Target, a GFA family protein from Phenylobacterium: MSEPANVRVCHCRLCQRWTGAPFFARAIFLAETFEWSGETTSAETSPRIVRRSCARCGTPLFACPNDPPARIGVAIATCDDRDALTPTVHIWTSAKVGWLSLDDGLDQDLETYVARPPRS

Starting binder: MAEVSDEEWREIVRKAKEKAERLGAIFFRLREPGGLGSIHIFDPRRPDKRLVLIGMPAEEALRRLDA

Predicted starting complex, target first:
């Protein structure tokens, strides 16, 4: 079974608006094929990314680009093993709320994710 | 990260879909290059419990699906 390619905390405005939180932490999985089922609602707040939530309780679940093969962002706060899914980077820190200080020592990308080697 | 054969993957996916159907849950799965994949089951009636199968051998994934 796979492990995430990376785990990131996104500060972009679309993630803020979708979740109602100041940031959105997600685990990135590489997908050659992707399948989902069940009652979801979609938020097409970006022409290239569909964000899906549970239709019953509103929980944000995953974000999927429109075209496969894809990088699928899975919401980590909803996972049973959420503490094992450790972020390595903040992205879109140019849109971070001003009252939040980031003192965790993680890399900070002003905009989109900057590719880097996996941590060993 | 543990590789899963196509046969093992098909069995894991079949069991995961059956479990999600019984629960009325949301199911999603990702097949990755190199014999990797992940399974995610979210039951909105049990928001404190979400099954995520990552970073484990196939036999452990199957055991968790049977629980």
């Amino acid at each position: 079974m796979s492990e995430p390619a990376n785990v990131r905390v996104c500060h972009c405005r679309l993630c803020q608006r979708w979740t109602g939180a100041p940031f959105f932490a997600r685990a990135i999985f590489l997908a050659e094929t992707f399948e989902w089922s069940g009652e979801t609602t979609s938020a097409e707040t970006s022409p290239r990314i569909v964000r899906r939530s549970c239709a019953r309780c509103g929980t944000p679940l995953f974000a999927c680009p429109n075209d496969p093969p894809a990088r699928i962002g899975v919401a980590i706060a909803t996972c049973d093993d959420r503490d094992a899914l450790t972020p390595t980077v903040h992205i879109w820190t140019s849109a971070k709320v001003g009252w939040l200080s980031l003192d965790d020592g993680l890399d900070q990308d002003l905009e989109t994710y900057v590719a880097r080697p996996p941590r060993s | 990260m543990a590789e899963v054969s196509d046969e093992e993957w098909r069995e894991i996916v079949r069991k995961a879909k059956e479990k999600a159907e019984r629960l009325g849950a949301i199911f999603f799965r990702l097949r990755e290059p190199g014999g990797l994949g992940s399974i995610h089951i979210f039951d909105p009636r049990r928001p404190d419990k979400r099954l995520v199968l990552i970073g484990m051998p196939a036999e452990e994934a199957l055991r968790r699906l049977d629980a």

All structures and outcomes here are model predictions, untested by experiment.

## Round 1

The binder's Ala2 makes a backbone hydrogen bond with target Met1, and its Ala61 packs against that residue. What does A2L/A61D do?

Prediction: Computed binding goes down. Neither new residue keeps a steady target contact. Aspartate may suit the nonpolar methionine poorly, though either mutation could be responsible.

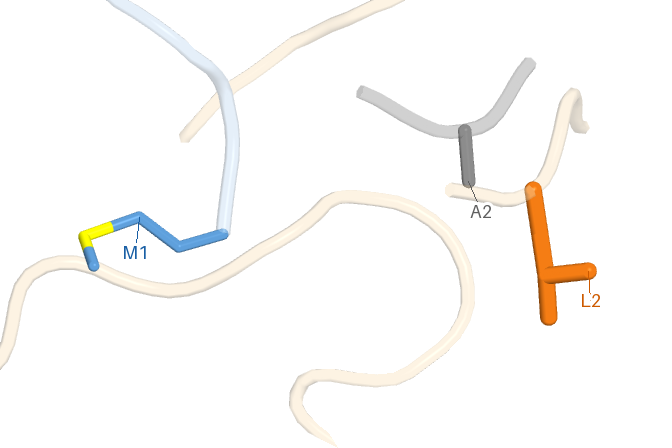
A2L near target Met1, with the old side chain gray, the new one orange and target residues blue. The close-ups each come from a single predicted structure, whose polar contacts are dashed; the text counts only contacts that most of the models share.

## Round 2

Binder Glu32 hydrogen-bonds to target Ser2 and rests against target Leu30, while binder Leu36 touches Ser2. How does E32K/L36E fare?

Prediction: The pair is expected to hurt. Both positions keep their packing, but Lys32 lacks the hydrogen bond, a plausible part of the cost.

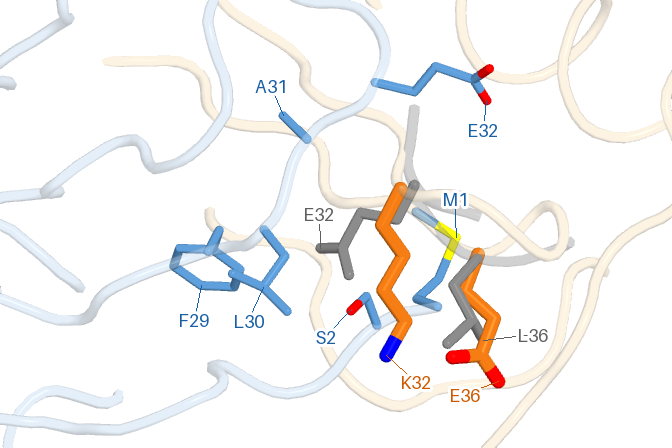
E32K/L36E with target Ser2, Phe29 and Leu30.

## Round 3

Binder Ile26, on the first strand, nestles among target Gly38, Glu39, Thr40, Cys54 and Leu61. Binder Leu51 grazes target Asp80. What follows from I26L/L51I?

Prediction: Predicted binding is greatly reduced, and no reliable complex emerges. The site around position 26 may need isoleucine's particular branching, but that mutation is not isolated.

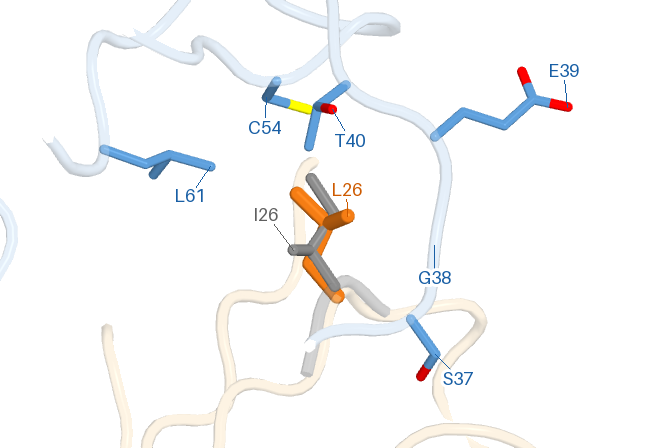
I26L among target Thr40, Cys54 and Leu61.

## Round 4

I26P/M56A changes the same isoleucine along with binder Met56, which packs and pairs backbones with target Met1. What happens?

Prediction: Computed binding goes down sharply, leaving the binder's placement uncertain. Proline may distort the strand, and alanine offers Met1 less nonpolar surface.

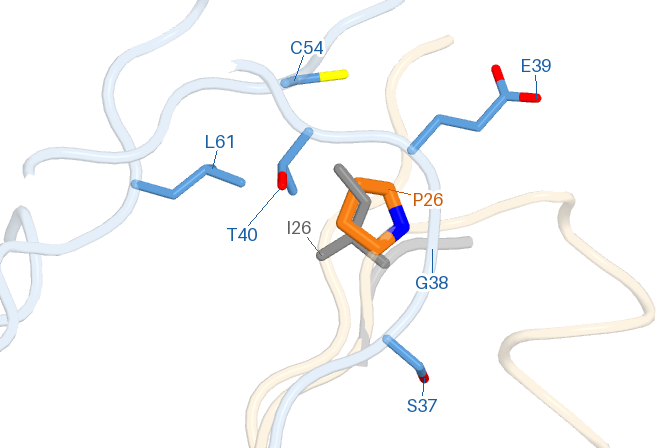
I26P with target Gly38, Thr40 and Leu61.

## Round 5

What if E32I alone replaces the binder glutamate that contacts target Ser2 and Leu30?

Prediction: Predicted binding is reduced. Ile32 only skims its target neighbors, and its side chain cannot hydrogen-bond. This suggests that glutamate's polar tip is useful here.

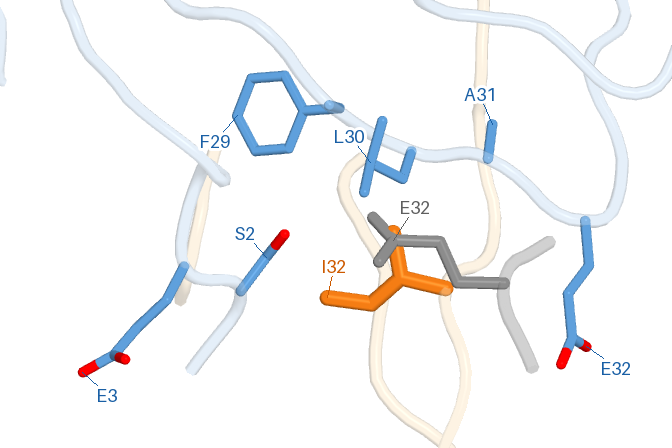
E32I near target Ser2, Phe29 and Leu30.

## Round 6

Binder Phe27, on the first strand, pairs backbones with target Ser37. Does the larger ring of F27W matter?

Prediction: Computed binding goes up, and F27W is carried forward. Trp27 keeps the backbone bond and also packs against Ser37, while binder Leu30 gains contact with target Phe29. The added packing may explain the gain.

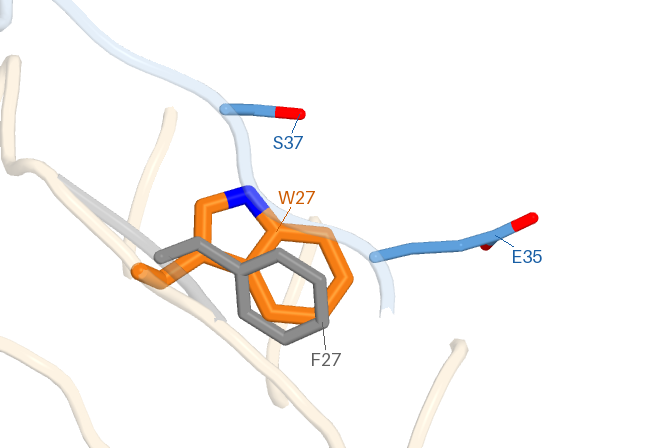
F27W beside target Glu35 and Ser37.

## Round 7

Binder Phe28 sits against target Phe34, Trp36, Phe62 and Val74. Binder Ser38 brushes target Met1, Ser2 and Phe29. What comes of F28A/S38L?

Prediction: These mutations are expected to hurt badly, and no dependable pose results. Alanine probably leaves a hydrophobic hollow unfilled, while leucine may crowd position 38.

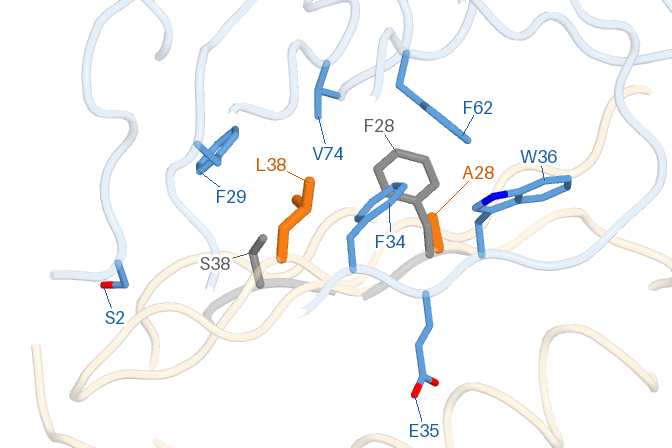
F28A/S38L with target Phe29, Phe34, Trp36 and Phe62.

## Round 8

S38W changes only that second-strand serine, lightly touching target Met1, Ser2 and Phe29. How does binding respond?

Prediction: Computed binding goes down steeply, with no trustworthy arrangement of the complex. Together with the leucine variant, this suggests there is little room for bulk here.

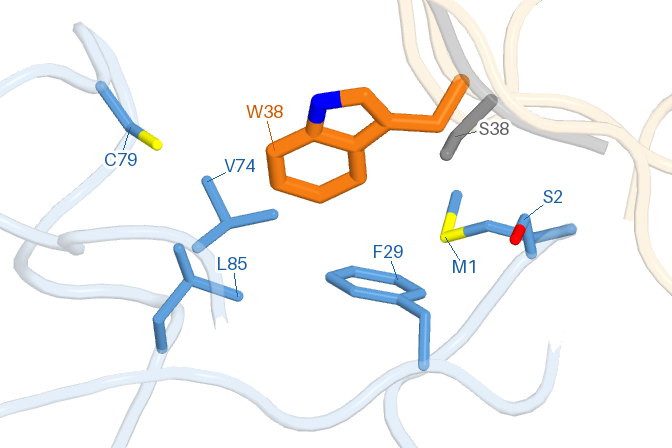
S38W near target Met1, Ser2 and Phe29.

## Round 9

Binder Phe28 meets the target's aromatic cluster, and binder Leu36 meets target Ser2. Both stay hydrophobic in F28L/L36I. What is the result?

Prediction: Predicted binding is strongly reduced. Ile36 adds contact with target Met1, but Leu28 holds only target Trp36 and Phe62, losing Phe34 and Val74. Spanning this patch probably takes the full ring.

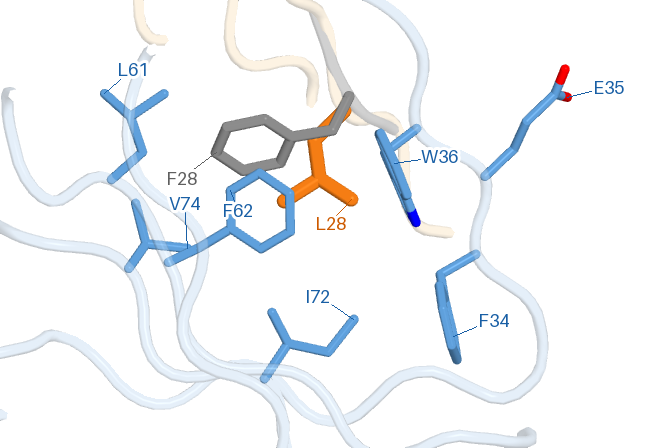
F28L among target Phe34, Trp36, Phe62 and Val74.

## Round 10

Binder Leu36 touches target Ser2, and Arg64, on the binder's second helix, forms a salt bridge with target Asp81. What does L36M/R64H bring?

Prediction: The change is expected to hurt. Met36 reaches both Met1 and Ser2 of the target, but His64 has no lasting contact. Histidine, shorter and mostly neutral, is likely a poor partner for Asp81.

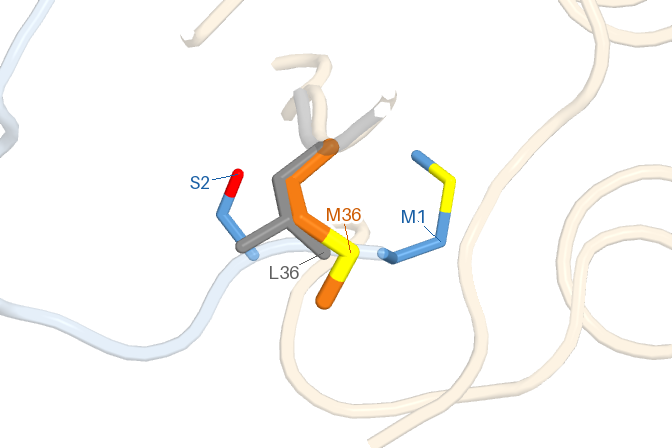
L36M beside target Met1 and Ser2.

## Round 11

Binder Glu32 bonds to target Ser2. Arg50, in a binder loop, hydrogen-bonds with target Ala75, Thr78 and Asp80 and touches Cys79. How does E32Q/R50L compare?

Prediction: Computed binding goes far down. Gln32 preserves the Ser2 bond and adds one to the target's Leu30 backbone, whereas Leu50 merely rests on Thr78. Losing arginine's polar network may be costly, as may losing glutamate's charge.

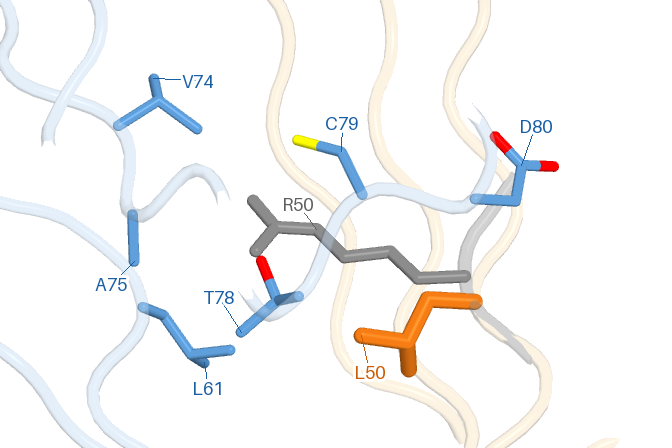
R50L with target Ala75, Thr78, Cys79 and Asp80.

## Round 12

Binder Ile26 packs beside target Thr40 and Leu61, and binder Glu32 contacts target Ser2, Phe29 and Leu30. What about I26L/E32F?

Prediction: Predicted binding is severely reduced, and the binder cannot be placed reliably. A second failure involving I26L casts suspicion on it, although phenylalanine also lacks glutamate's hydrogen-bonding tip.

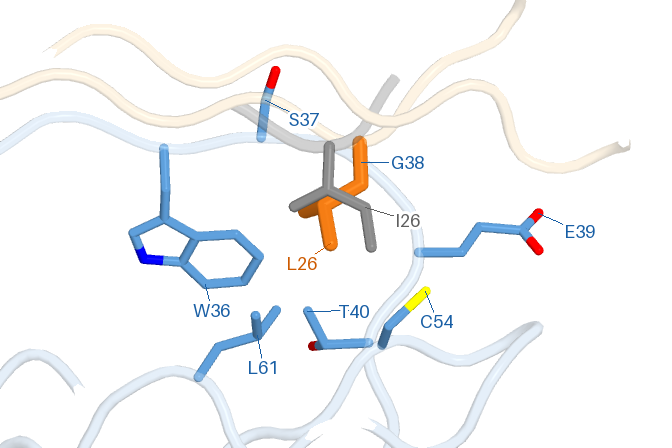
I26L near target Trp36, Thr40 and Leu61.

## Round 13

Binder His40, on the second strand, lies against target Phe29 and Val74, while binder Lys49 hardly reaches target Asp80. What does H40Y/K49A do?

Prediction: It is expected to hurt greatly. Tyr40 trades Phe29 for target Thr78 and Cys79, hydrogen-bonding to Thr78, and binder Arg50 loses its bond to target Ala75. Ala49 stays peripheral. These shifts do not clearly explain so large a drop.

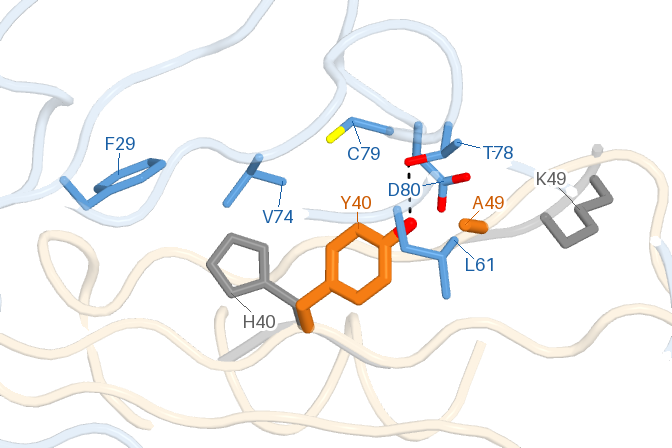
H40Y/K49A with target Phe29, Val74, Thr78 and Asp80.

## Round 14

Binder Leu30 packs among target Phe29, Ala31, Phe34 and Ile72. Val52, on the binder's third strand, touches target Cys79. Where does L30I/V52S lead?

Prediction: Predicted binding is improved, and both mutations join the best design so far. Ile30 keeps the same partners, while Ser52 retains Cys79 and adds a backbone hydrogen bond with target Asp80. That bond or isoleucine's preference for strands may help, even as binder Arg50 loses its bonds to target Ala75 and Thr78.

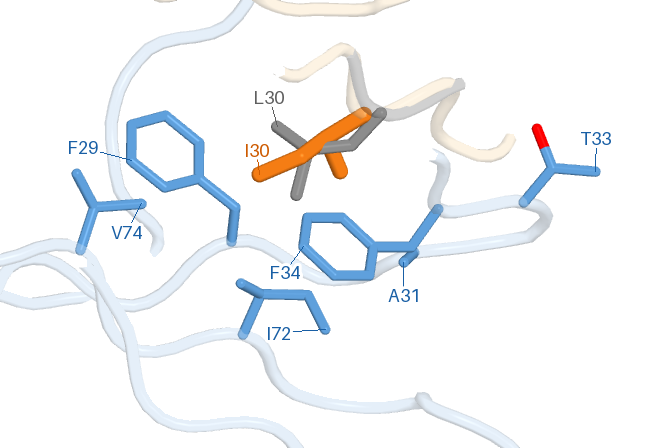
L30I among target Phe29, Ala31, Phe34 and Ile72.

## Round 15

Binder Glu32 still bonds to target Ser2, and binder Ile54, in a loop, packs against target Phe29 and Leu85. How does E32R/I54L fare?

Prediction: Computed binding goes down markedly. Arg32 only grazes target Ser2 and Glu3, and Leu54 leaves its hydrophobic partners for target Asp81. Both losses plausibly contribute.

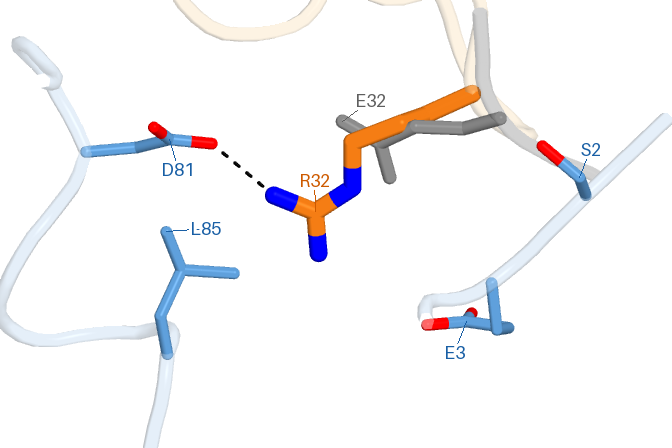
E32R, with the old binder overlaid on the new pose, and target Ser2, Glu3, Asp81 and Leu85.

## Round 16

Binder Arg50 now makes only glancing contact with target Thr78 and Asp80. What is the effect of R50P?

Prediction: Predicted binding is essentially unchanged, and the mutation is not kept. Pro50 packs against target Thr78, Cys79 and Asp80. With arginine's hydrogen bonds already gone, there was probably little to lose.

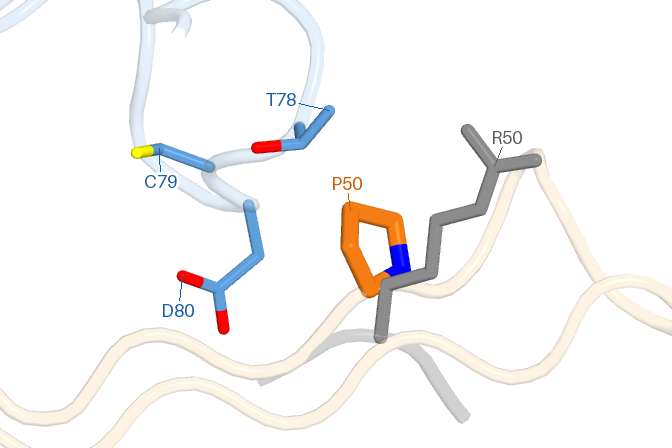
R50P beside target Thr78, Cys79 and Asp80.

## Round 17

Binder Trp27 packs and pairs with target Ser37, while binder Ile39, on the second strand, scarcely meets target Met1. What follows from W27F/I39V?

Prediction: The pair is expected to help and is carried forward. Phe27 keeps the backbone bond and leans on target Glu35, and Val39 packs against Met1. Binder Lys17 regains a salt bridge to Glu35, and binder Arg29 hydrogen-bonds to target Thr33. Since tryptophan helped earlier, the gain may come from Val39 or from the combination.

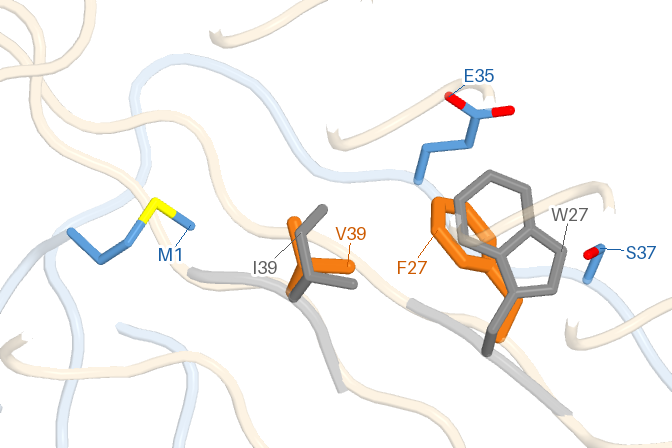
W27F/I39V with target Met1, Glu35 and Ser37.

## Round 18

Binder Phe27 contacts target Glu35 and Ser37, and binder Leu36 touches target Ser2. What happens when F27D/L36N makes both polar?

Prediction: Predicted binding is reduced. Asn36 still touches Ser2, but Asp27 keeps only its backbone bond. The binder's Lys17 salt bridge and its Arg29 bonds to target Thr33 disappear. Repulsion between Asp27 and Glu35 is a possible cause.

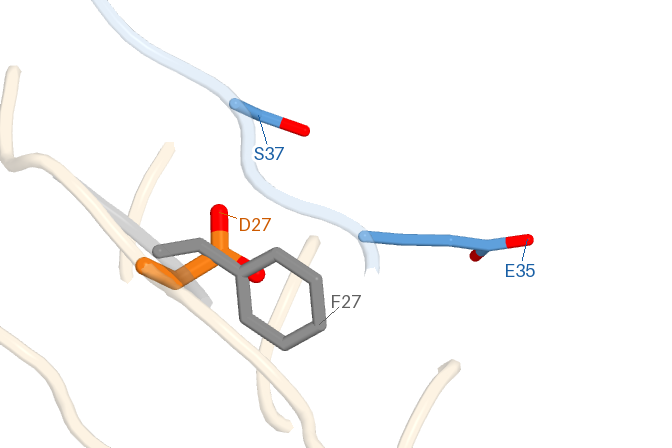
F27D beside target Glu35 and Ser37.

## What this target wants

The best design overall comes from round 17. It carries L30I/I39V/V52S, and its predicted binding is greatly improved over the start.

Final binder: MAEVSDEEWREIVRKAKEKAERLGAIFFRIREPGGLGSVHIFDPRRPDKRLSLIGMPAEEALRRLDA

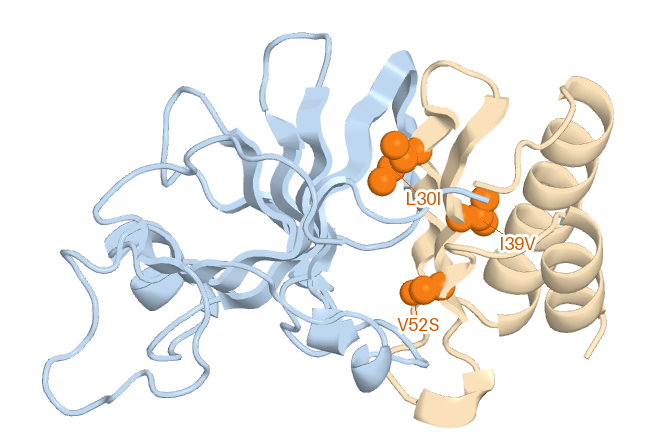
The final complex, with the target pale blue, the binder pale orange and side chains that differ from the start as orange spheres.

The predictions favor a binder strand that pairs backbones with the target between Glu32 and Ser37 and presents closely fitting hydrophobic side chains: Ile26, the aromatic Phe28 and a branched residue such as Ile30. An aromatic ring suits binder position 27, while positive Lys17 and Arg29 complement target Glu35.

At the target's N-terminus, the favored binder offers Glu32 to Ser2, backbone bonds from Ala2, Gly37, Gly55 and Met56, and nonpolar packing around Met1 that includes Val39. Elsewhere, binder His40 and Phe42 cover target Val74 and Leu61, and the small Ser52 meets target Cys79 and Asp80.

The predictions disfavor bulk at binder position 38 and replacement of its Glu32. On the less certain evidence of paired mutations, they also argue against reshaping Ile26, shrinking Phe28 or placing negative charge beside target Glu35.